Target, ferredoxin (the sequence may be one domain of it): MPGPDLLKRNPSNRLPGGSRRPVFGGRGTGYPPGVTTTTTSQQELIKFLEDRFACAQACTECARECALRASLVDPDGPEAEEKTRRKGIMCAEVCDATCRALSEEANLDEAAIRLQVEWCRTVALECARAFDASSGAQDGAEACRACARACTDFLATLR
Starting binder, a minibinder of 88 residues: MLDASADEELLLIRRSKNGFWMIAVLDPDDRIVELKMGRFSEEEVEEIIENAASGAEVVEEFESENGTIRIFTSKKHKDRFVYVVPKR

Folding the sequences together gives this model.
């Protein structure tokens, strides 16, 4: 018999894992400068959120591909494969951090997120080159390049 | 004008084919109040959508690069909700 727990809801009207923020009242003291919106700006805001979403998705997909590649490396295999595995692990960690930053920060510090996403793009491109030189790593290389493209597209929304 | 009603926040829900979601809460001035992205089960997402859209009517619909954007109002909580239907 399925338990009613599957239909249980938090008493708050908030999203899963989210917390409600004051809409205003303290606005004059802590007003974030981020995206300032009007009716035309609503379409620009949605584009920004879509590119932000696409970037976070590409980062987590890249991290997963790099982790899958690492799990397949023979620990007794060639040293070149082990070096490529370690570069993939580094890329996965940076991409996971970037995805988290894009996913959990309602109001981005534009300077900080630009640095993080630029770093992520750099690491992804370096990892793609490493995978290009490695036999059987084409899936990882393509995921890294897709991540770098998504980073570029997101960075363009910051201007 | 100061409005203390927290129930006027908007929800934006975005889904990809691979189960990665965005749920964003916007205030009436279209500022991002809360953002959560990640992998949610279809049951979790269906509950969020069902709760957000309960008694809601589609107010506005337009196309984007990643799918159709639908904006809802909720009669129950006076919220505006935004839902993105990804392209298949």
């Amino acid at each position: 018999m399925p338990g009613p727990d599957l239909l249980k809801r938090n008493p708050s009207n908030r999203l899963p894992g989210g917390s409600r923020r004051p809409v205003f009242g303290g606005r004059g003291t802590g007003y974030p400068p981020g995206v300032t919106t009007t009716t035309t700006s609503q379409q620009e805001l949605i584009k920004f959120l879509e590119d932000r979403f696409a970037c976070a998705q590409a980062c987590t997909e890249c991290a997963r591909e790099c982790a899958l590649r690492a799990s397949l490396v023979d620990p007794d295999g060639p040293e070149a494969e082990e070096k490529t595995r370690r570069k993939g692990i580094m890329c996965a960690e940076v991409c996971d951090a970037t995805c988290r930053a894009l996913s959990e920060e309602a109001n981005l510090d534009e300077a900080a997120i630009r640095l993080q996403v630029e770093w992520c793009r750099t690491v992804a491109l370096e990892c793609a080159r490493a995978f290009d030189a490695s036999s059987g790593a084409q899936d990882g290389a393509e995921a890294c390049r897709a991540c770098a493209r998504a980073c570029t597209d997101f960075l363009a929304t910051l201007r | 004008m100061l409005d203390a009603s927290a129930d006027e926040e908007l929800l934006l829900i975005r889904r990809s084919k691979n189960g990665f979601w965005m749920i964003a809460v916007l205030d009436p001035d279209d500022r991002i109040v809360e953002l959560k992205m990640g992998r949610f089960s279809e049951e979790e997402v269906e509950e969020i959508i069902e709760n957000a859209a309960s008694g809601a009517e589609v107010v506005e619909e337009f196309e984007s690069e990643n799918g159709t954007i639908r904006i809802f109002t909720s009669k129950k909580h006076k919220d505006r909700f935004v839902y993105v239907v990804p392209k298949r």

In this handout, every structure and every binding outcome is a computational inference; nothing here was observed in an experiment.

The site lies mostly on the target's helices. Leu45, Ile46, Phe48, Leu49 and Phe53 offer a greasy surface, with Ala56, Gln57 and Thr60 further along. Charged residues sit among them: Glu50, Arg52, Glu61 and Arg64. A second helix contributes Cys99 to Ser103, and the loop after it adds Glu104 to Asn107. The binder meets this surface mainly with strands 1, 2 and 3 and the loops beside them.

In each round, mutations go into the running best, meaning the best design so far. Try answering before you read the prediction.

**Round 1: Glu8 to Gln, Arg31 to Glu, Tyr83 to Glu**

I'm planning to introduce Glu8 to Gln, Arg31 to Glu and Tyr83 to Glu, all in binder loops. What happens to binding?

Prediction: Binding increases, and this triple mutant becomes the running best. Binder Arg31 only grazes the target's Arg27, and Glu31 has no lasting contact; positions 8 and 83 touch nothing before or after. As the pose shifts, binder Asp30 gains hydrogen bonds to the target's Ser41 and Gln42, and the backbone of Ile32 gains one to Asn107. Removing a positive charge near Arg27 may help, but the three mutations arrive together.

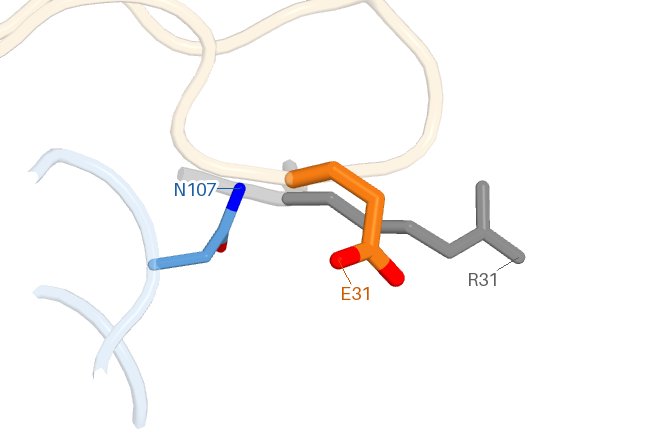
Arg31 to Glu in close-up, with the old side chain in gray, the new one in orange and the target's Asn107 in blue. Dashes in these pictures mark polar contacts in a single prediction; some don't hold up in repeat predictions, and the text doesn't count them.

**Round 2: Ile32 to Thr, Arg39 to Asn**

Pick the right word for the binding of the variant with Ile32 to Thr (loop) and Arg39 to Asn (strand 3): stronger or weaker?

Prediction: Weaker, so the running best stays. Ile32 packs against the target's Leu45, Leu49 and Ala106, and its backbone hydrogen-bonds to Asn107; Thr32 keeps none of this. Arg39 loses its hydrogen bond to Thr60, leaving Asn39 with a glancing touch. Thr is smaller and more polar than Ile, which probably suits this greasy patch less well, though the pair can't be separated.

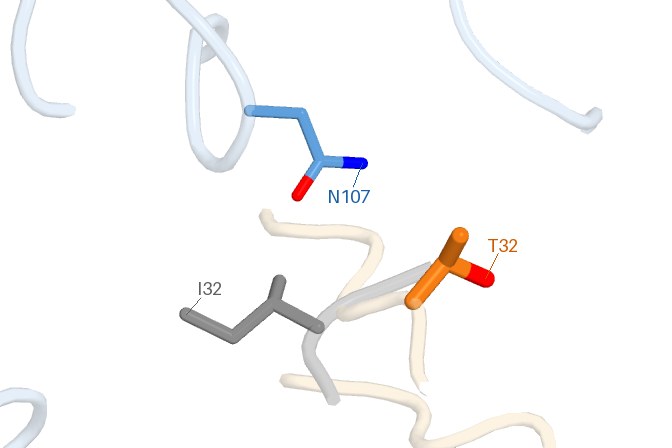
Ile32 to Thr in close-up, with the target's Asn107.

**Round 3: Phe20 to Ile, Val58 to Ala**

Is it correct to say that the variant with Phe20 to Ile (strand 2) and Val58 to Ala (loop) outperforms the running best in binding the target?

Prediction: Incorrect; it underperforms by a wide margin and is dropped. Phe20 packs on the target's Phe53, Ala56, Gln57, Thr60 and Cys99, while Val58 has no lasting contact. The variant's modelled pose is too uncertain to read new contacts from. Losing the aromatic ring at position 20 is a likely reason.

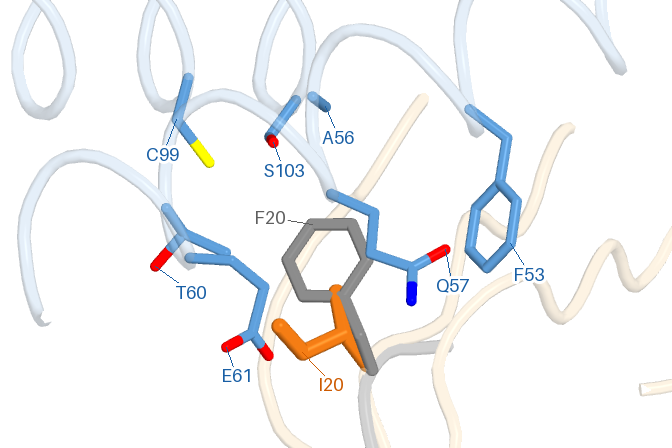
Phe20 to Ile in close-up, among target residues including Phe53, Ala56, Gln57, Thr60 and Cys99.

**Round 4: Trp21 to Ala, Asp30 to Asn**

If Trp21 to Ala (strand 2) and Asp30 to Asn (loop) went into the binder, would the complex with the target be more or less stable?

Prediction: More stable, and both mutations are carried forward. The contacts don't explain it well. Asp30 gives up hydrogen bonds to the target's Ser41 and Gln42, and Asn30 lightly touches Gln42 and Leu45. Trp21 and Ala21 alike merely brush Phe53. Elsewhere, binder Ile32 gains packing on Phe48.

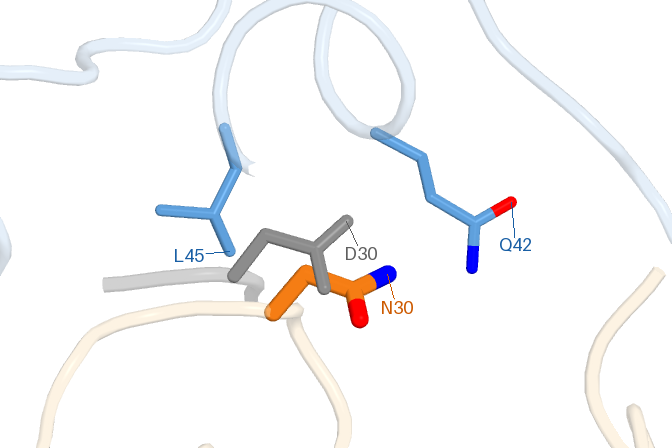
Asp30 to Asn in close-up, with the target's Gln42 and Leu45.

**Round 5: Arg14 to Ile, Asp29 to Asn**

Do Arg14 to Ile (strand 1) and Asp29 to Asn (loop) strengthen how the binder holds onto the target?

Prediction: Yes, they strengthen binding, and the double mutant is the new running best. Arg14 packs on the target's Glu50 and Phe53 and forms a salt bridge with Glu50. Ile14 gives up the salt bridge but packs on the same two residues, and binder Asn66 gains packing on Phe53. A greasy side chain plausibly suits Phe53. Position 29 has no lasting contact either way.

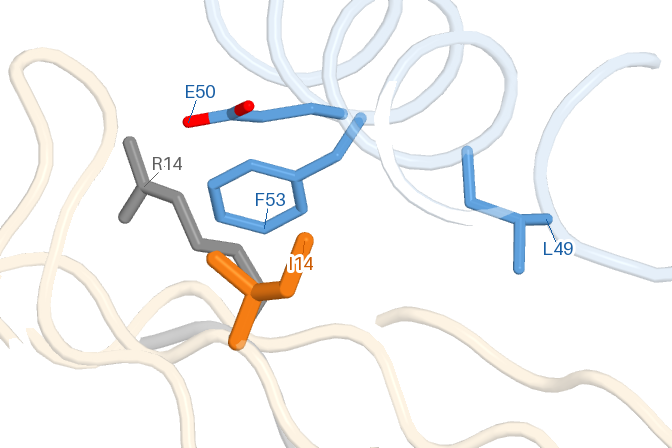
Arg14 to Ile in close-up, with the target's Leu49, Glu50 and Phe53.

**Round 6: Ser16 to Val, Ala56 to Val**

Evaluate how Ser16 to Val (strand 1) and the binder's own Ala56 to Val (loop) affect this binder compared with the running best.

Prediction: The variant probably underperforms the reference, and by a lot, so it is set aside. Ser16 hydrogen-bonds to the target's Gln57; Val16 just skims Phe53. Binder residue 56 makes no steady contact before or after, yet the whole pose changes. Val's side chain cannot hydrogen-bond, which may matter here, but the blame can't be divided between the two.

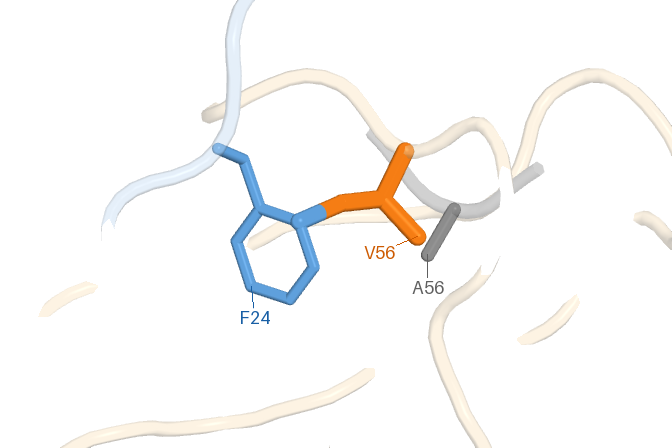
The binder's Ala56 to Val in close-up, with the target's Phe24.

**Round 7: Asp7 to Val, Leu12 to His**

I'm planning to introduce Asp7 to Val (loop) and Leu12 to His (strand 1). What happens to binding?

Prediction: Binding decreases sharply, and the running best stands. Leu12 packs on the target's Ile46; His12 packs on Leu49 instead, in a different pose. Position 7 has no lasting contact in either design. His is more polar than Leu, a probable drawback against greasy neighbors.

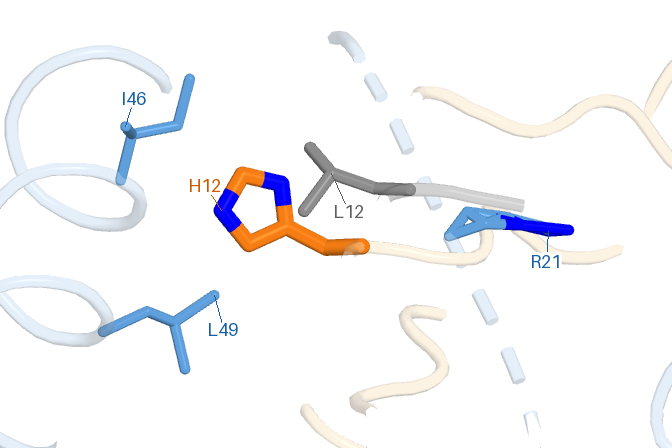
Leu12 to His in close-up, with the target's Arg21, Ile46 and Leu49.

**Round 8: Leu35 to Ile, Glu57 to Leu, Glu63 to Ile**

Pick the right word for the binding of the variant with Leu35 to Ile (strand 3), Glu57 to Leu (loop) and Glu63 to Ile (strand 4): stronger or weaker?

Prediction: Neither; about equal, so the running best is kept. Leu35 packs on the target's Arg52, Ser103 and Ala106. Ile35 holds Arg52 and Ala106 and trades Ser103 for Glu104 and Glu105. Leu and Ile are similar in size and greasiness, which fits the small effect. Position 57 stays out of contact, and Ile63 only grazes Pro22.

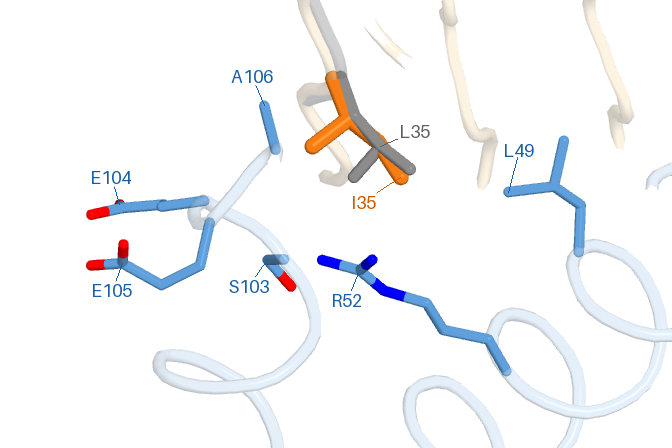
Leu35 to Ile in close-up, with target residues including Arg52, Ser103, Glu104, Glu105 and Ala106.

**Round 9: Met1 to Gln, Lys75 to Arg**

Is it correct to say that the variant with Met1 to Gln and Lys75 to Arg, both in loops, outperforms the running best in binding the target?

Prediction: Incorrect; performance is on par, and the mutations are not kept. Met1 has no steady contact, and Gln1 gains only a faint touch on the target's Thr37 and Thr39. Position 75 stays clear of the target and keeps its positive charge. Little changes at the interface, consistent with the result.

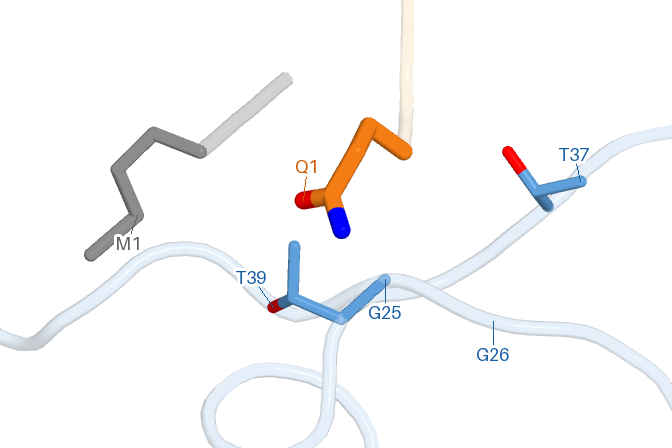
Met1 to Gln in close-up, with the target's Gly25, Gly26, Thr37 and Thr39.

**Round 10: Ala21 to Arg, Glu63 to Leu**

If Ala21 to Arg (strand 2) and Glu63 to Leu (strand 4) went into the binder, would the complex with the target be more or less stable?

Prediction: Much less stable, so both are discarded. Ala21 and Arg21 each touch the target's Phe53 only lightly, and position 63 has no steady contact. Binder Asn66 does lose its packing on Phe53. That seems a small loss for so large a drop, so the contacts leave most of it unexplained.

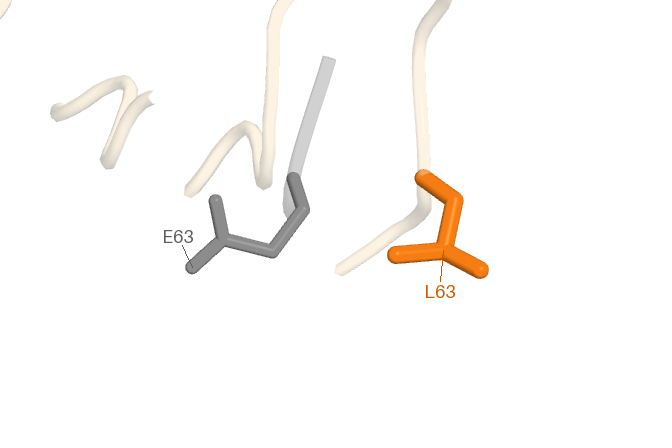
Glu63 to Leu in close-up; no target residue lies close enough to be drawn.

**Round 11: Leu35 to Arg, Lys75 to Glu**

Do Leu35 to Arg (strand 3) and Lys75 to Glu (loop) strengthen how the binder holds onto the target?

Prediction: No, binding gets weaker, and the running best is unchanged. Leu35 packs on the target's Arg52, Ser103 and Ala106. Arg35 still packs on Arg52 and its side chain hydrogen-bonds to the backbone of Glu104, but binder Ile32 loses Ala106. Two positive charges, binder Arg35 and target Arg52, now sit close together, a likely penalty. Position 75 makes no lasting contact.

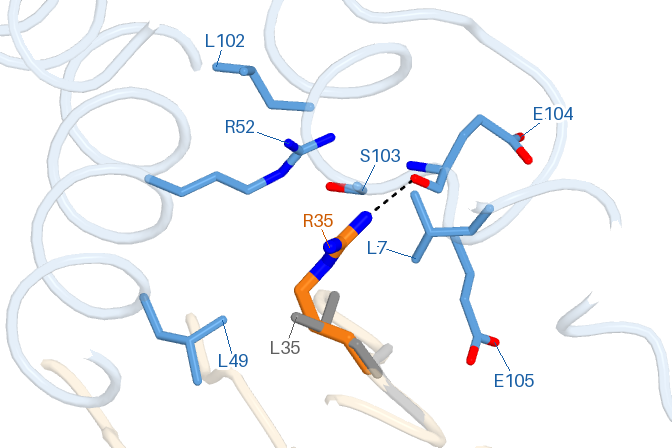
Leu35 to Arg in close-up, with target residues including Arg52, Ser103 and Glu104.

**Round 12: Phe20 to Leu, Glu65 to Asp**

Evaluate how Phe20 to Leu (strand 2) and Glu65 to Asp (loop) affect this binder compared with the running best.

Prediction: The variant probably underperforms the reference by a wide margin, and it is rejected. Leu20 still packs on the target's Phe53, Ala56 and Gln57 but loses Thr60 and Cys99. Binder Ile32 also loses Ala106, while Leu35 gains Glu105. Leu is smaller than Phe and has no ring, which may explain the shorter reach. Position 65 is out of contact throughout.

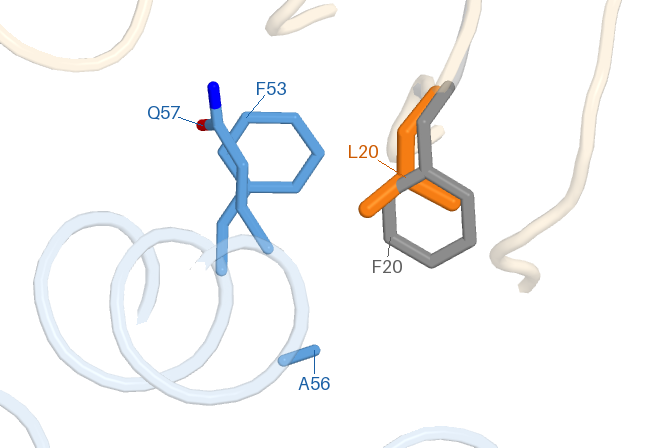
Phe20 to Leu in close-up, with the target's Phe53, Ala56 and Gln57.

**Round 13: Met1 to Glu, Glu65 to Arg**

I'm planning to introduce Met1 to Glu and Glu65 to Arg, both in loops. What happens to binding?

Prediction: Binding increases, and the pair joins the running best. Neither position makes a steady contact before or after, although the pose shifts. The contacts offer no explanation, and nothing here shows which mutation matters.

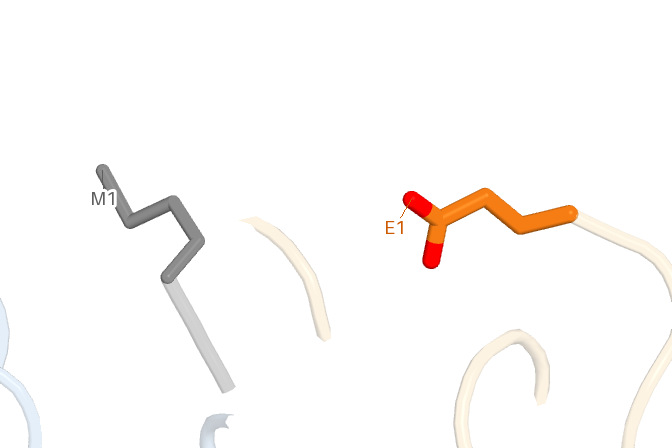
Met1 to Glu in close-up; no target residue lies close enough to be drawn.

**Round 14: Asn30 to Ile, Glu61 to Leu**

Pick the right word for the binding of the variant with Asn30 to Ile (loop) and the binder's own Glu61 to Leu (strand 4): stronger or weaker?

Prediction: Weaker, so neither is kept. In the running best, Asn30 hydrogen-bonds to the target's Ser41 and packs on Gln42. Ile30 packs on Gln42 and Leu45 but has no side-chain group to hydrogen-bond with, a plausible cost. Binder Glu61 gives up only a slight touch on Ser19.

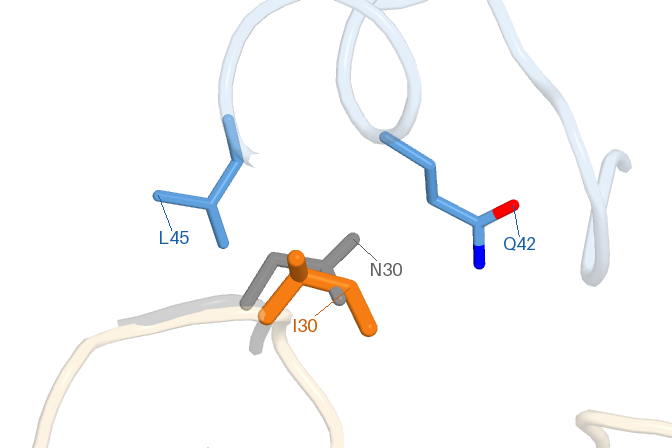
Asn30 to Ile in close-up, with the target's Gln42 and Leu45.

**Round 15: Leu12 to His, Arg39 to Val**

Is it correct to say that the variant with Leu12 to His (strand 1) and Arg39 to Val (strand 3) outperforms the running best in binding the target?

Prediction: Incorrect; it underperforms badly and is dropped. Leu12 packs on the target's Ile46, whereas His12 packs on Tyr31 and Leu49 in a different pose. Arg39 forms a salt bridge with the target's Glu61, despite Arg64 nearby; Val39, being uncharged, cannot, and has no steady contact. Either loss could contribute.

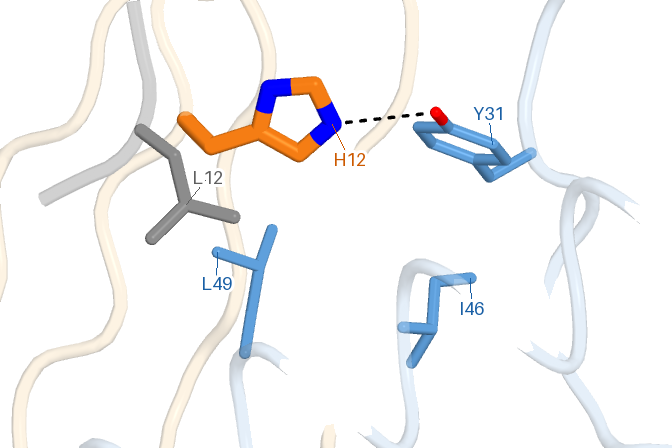
Leu12 to His in close-up, with the target's Tyr31, Ile46 and Leu49.

**Round 16: Met22 to Gln, Asn66 to Gly**

If Met22 to Gln (strand 2) and Asn66 to Gly (loop) went into the binder, would the complex with the target be more or less stable?

Prediction: Far less stable, and the running best holds. Met22 and Gln22 both pack on the target's Leu49 and Phe53. Asn66 packs on Phe53 and Ala54, while Gly66 barely meets Phe53. Contacts also vanish elsewhere: Phe20 with Cys99, the Ile32 backbone with Asn107, and Leu35 with Ala106. Gln's polarity and Gly's missing side chain are both possible causes.

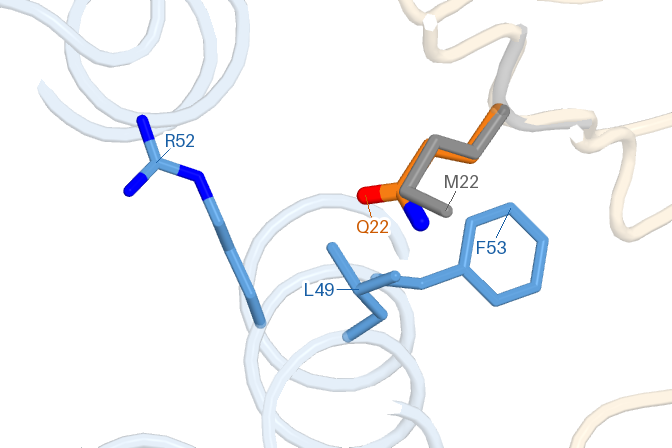
Met22 to Gln in close-up, with the target's Leu49, Arg52 and Phe53.

**Round 17: Ile14 to Phe, Phe20 to Leu**

Do Ile14 to Phe (strand 1) and Phe20 to Leu (strand 2) strengthen how the binder holds onto the target?

Prediction: No, binding gets much weaker, and the mutations are not adopted. Phe14 keeps the target's Glu50 and Phe53 and adds Leu49, but Leu20 loses Thr60 and Cys99, and the pose changes. An added ring at 14 apparently doesn't make up for the one missing at 20.

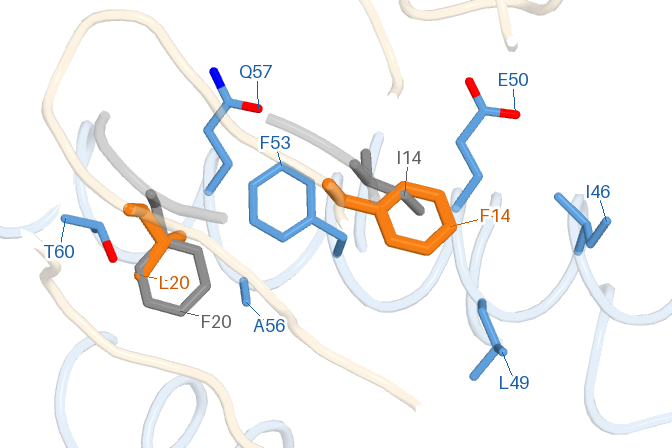
Ile14 to Phe and Phe20 to Leu in close-up, with target residues including Leu49, Glu50, Phe53, Ala56, Gln57 and Thr60.

**The overall best**

The best design is the one from round 13, predicted to bind far better than the start. It carries Glu1, Gln8, Ile14, Ala21, Asn29, Asn30, Glu31, Arg65 and Glu83.

Final binder: ELDASADQELLLIIRSKNGFAMIAVLDPNNEIVELKMGRFSEEEVEEIIENAASGAEVVEEFESRNGTIRIFTSKKHKDRFVEVVPKR

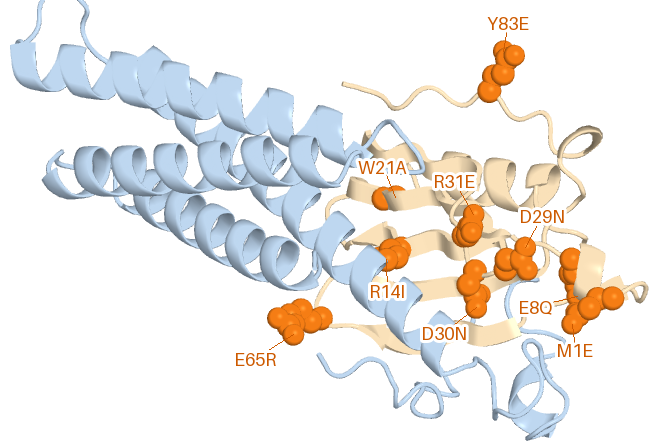
The whole final complex, target in pale blue and binder in pale orange, with the side chains that differ from the start as orange spheres.

**What this target wants from a binder**

The predictions favor a greasy center with polar contacts around it. Phe20 is the clearest case: Ile once and Leu twice all come out far worse, always with a partner mutation, so keep the aromatic ring against Phe53, Ala56, Gln57, Thr60 and Cys99. Leu12 also looks worth keeping, since His fares badly in two different pairs. Position 35 accepts Leu or Ile, but Arg beside the target's Arg52 looks unfavorable. Ile14 is favored over Arg; Phe there was tried only alongside a change at 20, so it remains open. Ile32 and Met22 look best left greasy, on the evidence of one paired round each.

Around that center, the predictions favor side chains that can hydrogen-bond or pair charges: Ser16 with Gln57, Asn30 with Ser41, and Arg39 with Glu61. Each replacement that removes such a contact in the running best does worse, though always in company. Asn66 seems useful against Phe53 and Ala54. At position 21, small Ala sits in the best design, while Arg comes with a steep drop that its partner may share.

Avoid polar swaps in the greasy center, extra positive charge near Arg52, and greasy swaps where a hydrogen bond is at work. Finally, keep some humility: the gain from Glu1 and Arg65 comes without any visible contact, so contacts alone don't tell the whole story.